Engineer: The target is an HTH araC/xylS-type domain-containing protein from Xenorhabdus: MHEVSNFQSEPFFQIGGNTQFDETVSIAQDYIKQHVDSQITIKDIATYVGVSESTLIRRFKGQVGLSPHKYLLNHRLLTAKQLLADNSLTLLHVAQLVGFKDTYYFSQVFEQHFQLTPTHYRKLVKAKVFHA

The starting antibody Fv is: VH: EVKLVESGGGLGQPGGSLRLSCATSGFTFSDYYMNWARQPPGKALEWLGFILSKEVGSTTEYSASVKGRFTISRDNSQGILYLQMNTLRAEDSATYYCARVEDFAMDYWGQGTSVTVSS VL: DVLMTQTPLSLPVSLGDQASISCRFSQSLVDDFVRNLLEWYLQKSGQSPKLLIYKLSKRASGVPDRFSGSGSGTDFTLKISRVEAEDLGVYYCFQYYEGQGTFGGGTKLEIK

Backbone model:
Amino acid sequence: MHEVSNFQSEPFFQIGGNTQFDETVSIAQDYIKQHVDSQITIKDIATYVGVSESTLIRRFKGQVGLSPHKYLLNHRLLTAKQLLADNSLTLLHVAQLVGFKDTYYFSQVFEQHFQLTPTHYRKLVKAKVFHA
Amino acid sequence: EVKLVESGGGLGQPGGSLRLSCATSGFTFSDYYMNWARQPPGKALEWLGFILSKEVGSTTEYSASVKGRFTISRDNSQGILYLQMNTLRAEDSATYYCARVEDFAMDYWGQGTSVTVSS
Amino acid sequence: DVLMTQTPLSLPVSLGDQASISCRFSQSLVDDFVRNLLEWYLQKSGQSPKLLIYKLSKRASGVPDRFSGSGSGTDFTLKISRVEAEDLGVYYCFQYYEGQGTFGGGTKLEIK
């Protein structure tokens, strides 16, 4: 957003500091959030919003600061962290609920992102509950 | 000290079955993921599959080459890892290794057990 | 159809030489959250494999600092800064990615 046009007939004008995403990126974000539990691809997202994969990646990364794939992964991992607080859910169920095919890969990705395994994170959450 | 010892290898017949064992000691077996790999004579290592720890439900995964024919299981009370090999083929002839997984890497390996499937 | 291409197949050296072994993974890992978790193993003649490097660049316990791992994307390298007799054998790279574990084809480090 480098131009303010006097013809202001078009999509966004930044006021008060916050950047608004264009409609394509906003719809892609919503699609990603609604599909964290499924095996969606960049192609699926691009098809849904009506653009090419390269256009989606460029626009999404340019406005969100993350690729669509990284955005999806981030939401999956944050959702998994919340689900791990529920001791009735197995690690297999948590992985499946956030769209991972196998628990080993889920654990690797979780550990790379949070610097501890899902099992270790669950133990820490239990330990905090006992300090009440 | 961590120790892994494979056994149960030998001569198999095409279409037959063998069960390999990996006896473990020196660590709390049920806490660890375990792998199987093999190496045909004079050839590269080949990953076969893993079984996860008790805490995460002991779920398994297999390479495409053995999926549907081989089954990995564990006896956590005895500290023994198993590989059930069904529908044997000549290309299953190899040295079979078990390995412990620590920090997502195979940090200890057994000495291997040899399997020969005659044609 | 995941492939791990390891080169060279044979690497003749003199003791004290620097050695460099390469692996290329056919699947690009473009996700910044999934760092390349490449592993390196050494199998000496008549022995089982031993872990050298994991998580791309971390040395396993007891592995000398003359071994270093590096790489990104699809291309990975193991370097040995000064080859010793105990380093001879066959080196394998390994990666697990979404249900697939893949070893490279091996590189035999041997005396000229």

Where is the site?

Analyst: Mostly on helices between target Lys70 and Lys123, with loop residues including Asp102 and Thr117. The antibody's heavy chain (HC) and light chain (LC) are each numbered sequentially. Every structure and outcome here is computed, with no experimental confirmation.

Engineer: Does HC Phe50Ser + LC Glu98Thr undermine the starting design?

Analyst: Yes, predicted binding weakens. CDR-H2 loses an aromatic ring and CDR-L3 a negative charge, but neither design docks reliably, so contacts cannot say why.

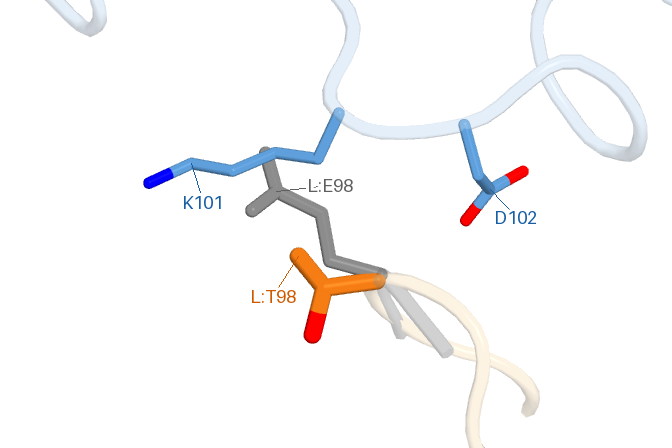
LC Glu98Thr near target Lys101 and Asp102, with the old binder overlaid on the new pose: old side chain gray, new orange, target residues blue. Here and below, any dashes link polar atoms that lie close in one sampled model; only those that persist from model to model count as bonds in the text.

Engineer: Is LC Arg35Met + LC Tyr96Phe an improvement?

Analyst: No, a predicted regression. It removes a charge from CDR-L1 and a hydroxyl from CDR-L3. Placement stays uncertain, leaving the cause open.

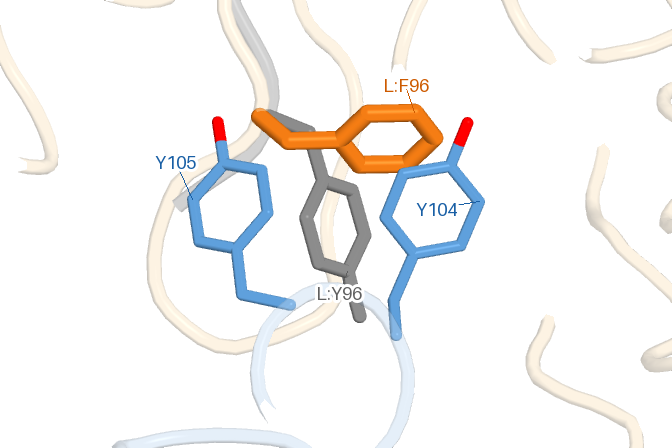
LC Tyr96Phe with target Tyr104 and Tyr105.

Engineer: Does HC Phe50Lys + HC Val56Ile + LC Leu37His damage the interface?

Analyst: Yes, binding likely suffers. Two hydrophobic side chains turn polar and CDR-H2's valine grows, again without trustworthy contacts to interpret.

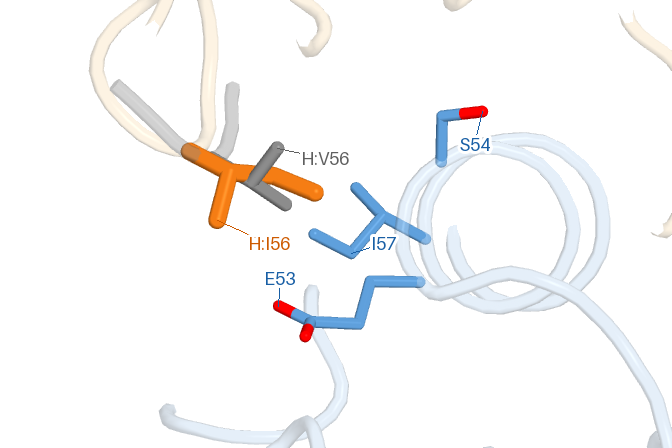
HC Val56Ile with target Glu53, Ser54 and Ile57.

Engineer: Imagine only HC Glu55His + LC Val34Trp. How would affinity compare?

Analyst: It is predicted to be lower. Adding rings to CDR-H2 and CDR-L1 leaves the docking unresolved, so the starting design remains the current lead.

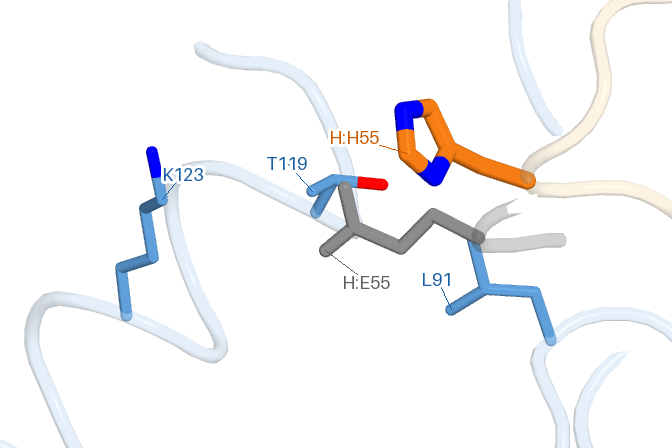
HC Glu55His with target Leu91, Thr119 and Lys123.

Engineer: How does LC Phe33Tyr + LC Leu37Phe rank?

Analyst: Above the start in predicted binding, and it becomes the current lead. A credible pose emerges, with LC Tyr33 against target Leu73 and Val109, and LC Phe37 against target Gln108 and Gln112. These CDR-L1 rings plausibly cover hydrophobic side chains and the glutamines' flat amides, though their contributions cannot be separated.

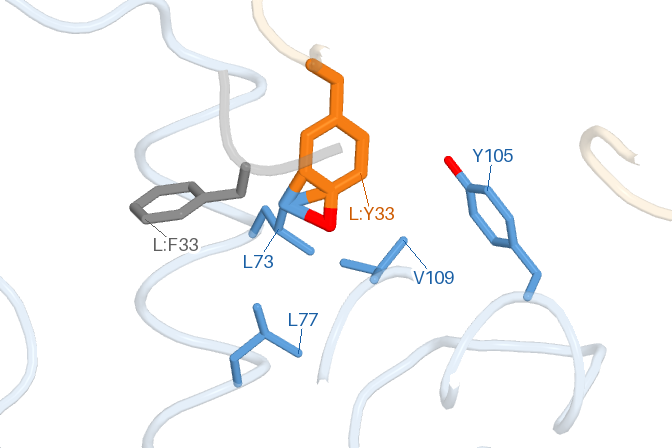
LC Phe33Tyr with target Leu73, Leu77, Tyr105 and Val109.

Engineer: Does HC Val101Trp + LC Phe37Ser undermine the current lead?

Analyst: Yes, severely, in the prediction. HC Val101 in CDR-H3 only grazes target Tyr104, while LC Phe37 covers the two target glutamines. The variant has no dependable pose. Tryptophan may crowd the interface, and serine may leave a gap.

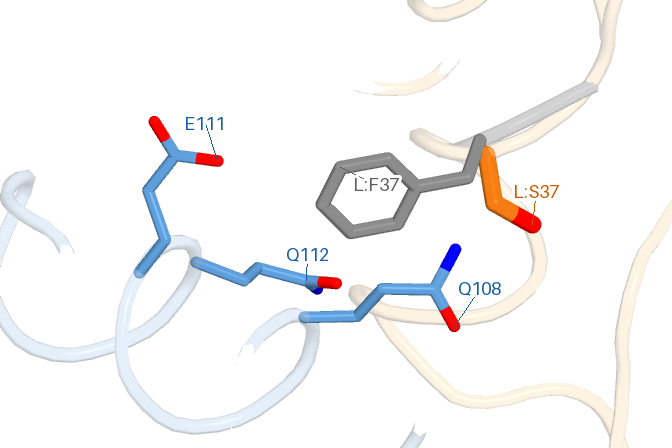
LC Phe37Ser, overlaid on the earlier pose, with target Gln108, Glu111 and Gln112.

Engineer: Does HC Val56Tyr + LC Phe37Ser improve binding?

Analyst: No, it is a large predicted regression. HC Val56 rests on target Leu91 in the current lead, whereas the variant cannot be placed reliably. Two steep losses now share LC Phe37Ser, which casts suspicion on it without isolating it.

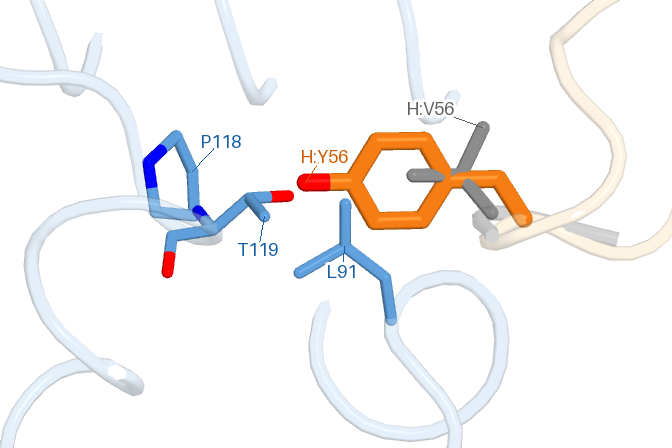
HC Val56Tyr, overlaid on the earlier pose, with target Leu91, Pro118 and Thr119.

Engineer: Can you tell me whether LC Lys55Arg + LC Tyr96His harms the interface?

Analyst: Binding likely suffers badly. LC Lys55 in CDR-L2 forms a salt bridge with target Glu111, and LC Tyr96 hydrogen-bonds to target Asp102 while touching Tyr104. Afterwards the pose is uncertain. Arginine preserves the charge, so the shorter histidine seems the likelier cause, though either could matter.

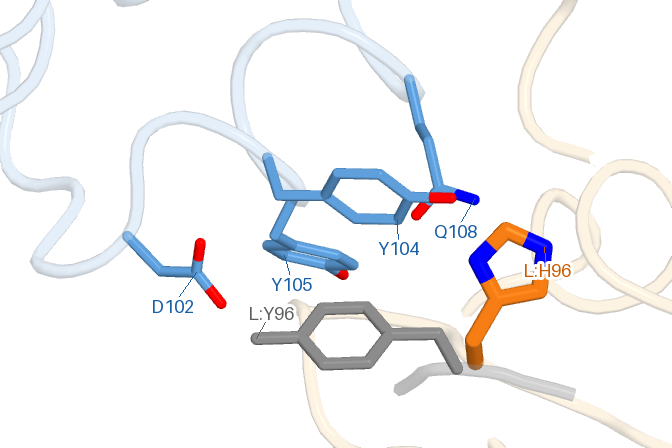
LC Tyr96His, overlaid on the earlier pose, with target Asp102, Tyr104, Tyr105 and Gln108.

Engineer: Suppose the only difference is LC Asp31Ile + LC Tyr96Ile. What happens to affinity?

Analyst: Predicted affinity is much lower, and no convincing pose remains. LC Asp31 merely brushes target His69 beforehand. Isoleucine at LC 96 offers neither a ring nor a hydrogen bond for target Asp102, which may explain more of the loss.

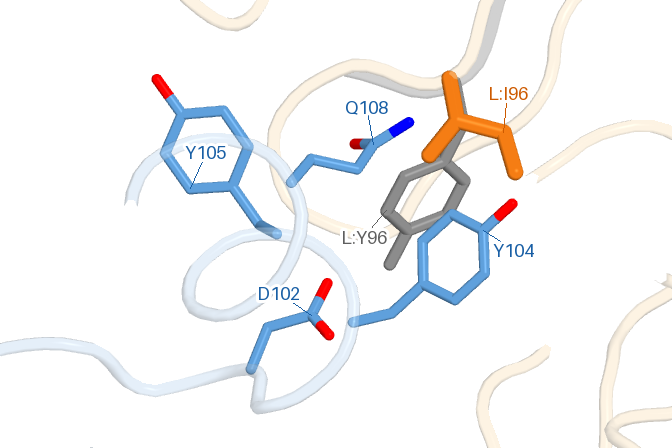
LC Tyr96Ile, overlaid on the earlier pose, with target Asp102, Tyr104, Tyr105 and Gln108.

Engineer: Where does HC Asp103Glu + LC Phe37Thr rank?

Analyst: Below the current lead in predicted binding. HC Asp103 sits near the like-charged target Glu111, and glutamate keeps that charge. Threonine probably covers target Gln108 and Gln112 less well than phenylalanine, but the variant's placement is too doubtful to tell.

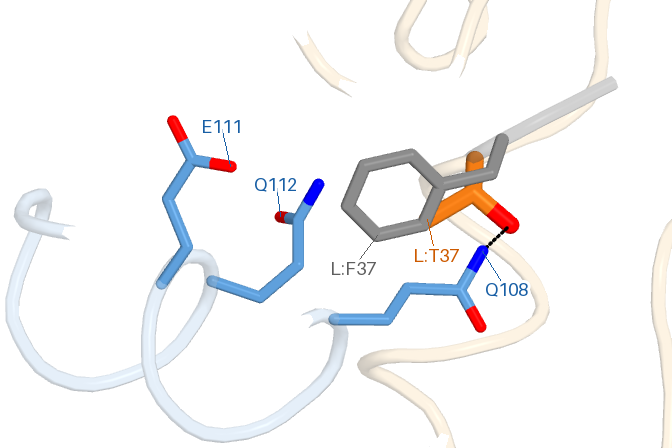
LC Phe37Thr with target Gln108, Glu111 and Gln112.

Engineer: Does HC Glu55Ala + HC Thr59Asn + LC Tyr33Lys undercut what already works?

Analyst: Yes, predicted binding falls. HC 55 loses its contact with target Thr119, while HC 59 trades a glancing touch on target Leu92 for a hydrogen bond to Thr103. LC 33 leaves target Leu73 and Val109 and meets Lys70, another positive residue. The lost packing may outweigh the new bond.

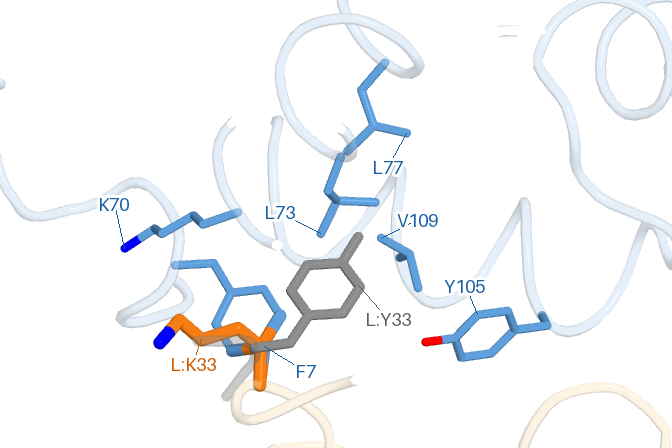
LC Tyr33Lys with target Phe7, Lys70, Leu73, Leu77, Tyr105 and Val109.

Engineer: Is the HC Phe50Leu + HC Val56Asp variant an improvement?

Analyst: Yes, a predicted improvement, and it becomes the current lead. Leucine keeps HC 50's contact with target Tyr104. HC Asp56 still touches target Leu91 and adds a hydrogen bond to Thr119, whose hydroxyl suits a carboxylate. Elsewhere, HC Glu61 reaches target Asp102, LC Val30 target His69, and LC Tyr33 target Lys70. The gain may therefore extend beyond the new bond.

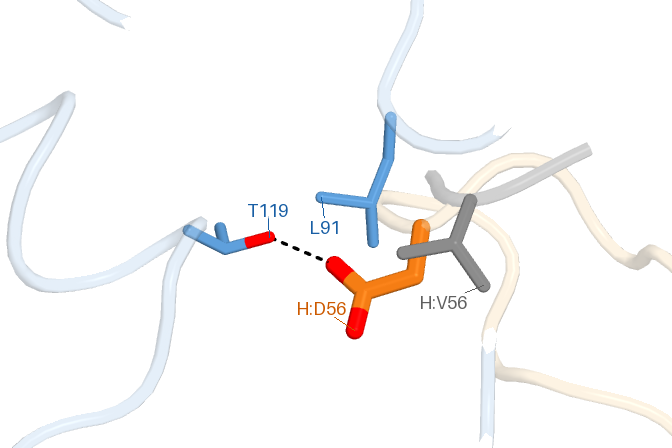
HC Val56Asp with target Leu91 and Thr119.

Engineer: Would LC Phe37Tyr + LC Leu38Pro + LC Tyr96His damage the interface?

Analyst: Yes, binding likely suffers heavily, and the pose becomes unreliable. LC Phe37's contacts with the target glutamines are at stake, as are LC Tyr96's with target Asp102, Tyr104 and now Tyr105. LC Leu38 has no stable target contact, but proline could distort the backbone. Any of the three might be responsible.

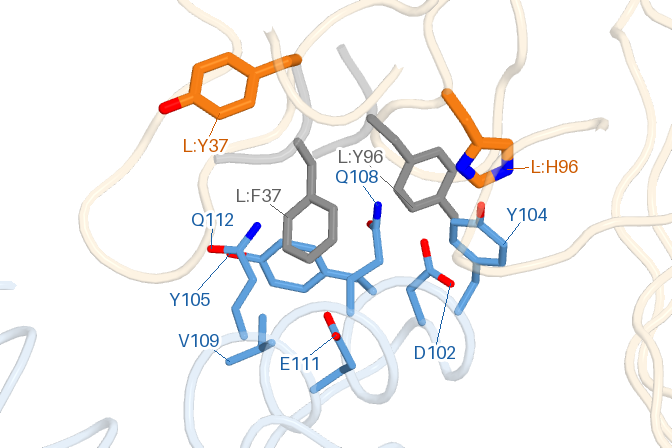
LC Tyr96His and LC Phe37Tyr with target Asp102, Tyr104, Tyr105, Gln108, Val109, Glu111 and Gln112.

Engineer: Picture LC Leu29Asp + LC Val30Tyr + LC Arg35Glu. How does affinity compare?

Analyst: It is predicted to be higher, so all three carry forward. None of the new side chains holds a lasting target contact, and LC 30 loses target His69. However, LC Asp32 now meets target Lys70, and LC Phe37 extends to target Tyr105 and Val109. The more negative CDR-L1 may settle differently, but that is an inference.

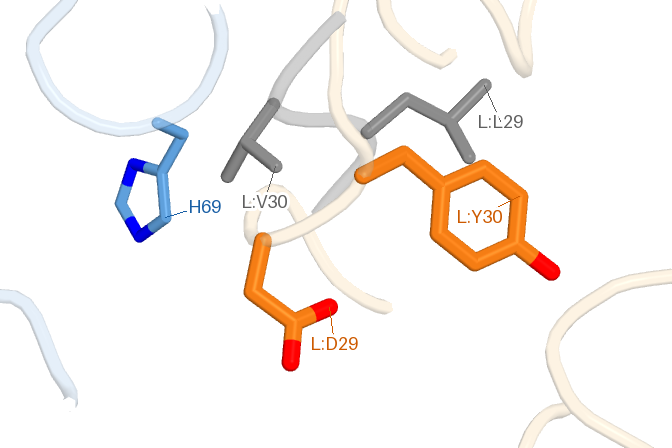
LC Val30Tyr and LC Leu29Asp with target His69.

Engineer: Which design is best overall?

Analyst: That one, with far better predicted binding than the start and a moderately confident interface: VH: EVKLVESGGGLGQPGGSLRLSCATSGFTFSDYYMNWARQPPGKALEWLGLILSKEDGSTTEYSASVKGRFTISRDNSQGILYLQMNTLRAEDSATYYCARVEDFAMDYWGQGTSVTVSS VL: DVLMTQTPLSLPVSLGDQASISCRFSQSDYDDYVENFLEWYLQKSGQSPKLLIYKLSKRASGVPDRFSGSGSGTDFTLKISRVEAEDLGVYYCFQYYEGQGTFGGGTKLEIK

It carries HC Phe50Leu + HC Val56Asp + LC Leu29Asp + LC Val30Tyr + LC Phe33Tyr + LC Arg35Glu + LC Leu37Phe.

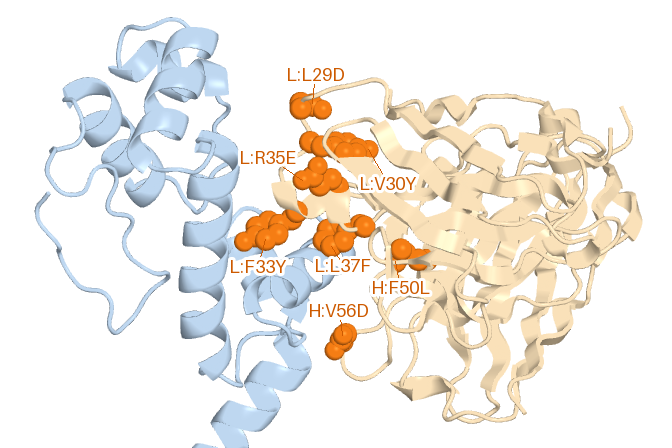
The final complex, target pale blue and binder pale orange, with side chains that differ from the start as orange spheres.

Engineer: What does this target want from a binder?

Analyst: The predictions favor aromatic coverage of its helices. LC Tyr33 lies over target Leu73 and Val109, hydrogen-bonding to Asn74 and His113. LC Phe37 covers target Tyr105, Gln108, Val109 and Gln112. HC Tyr33, Leu50, Leu52 and Phe104 gather around target Tyr104.

They also favor matched polar partners: LC Tyr96 for target Asp102, HC Asp56 for target Thr119, and salt bridges from LC Lys55 to target Glu111 and HC Glu55 to target Lys123.

They disfavor small polar residues at LC 37, lysine at LC 33, and replacing LC Tyr96. Every substitution came with others, so these preferences remain inferences from combinations.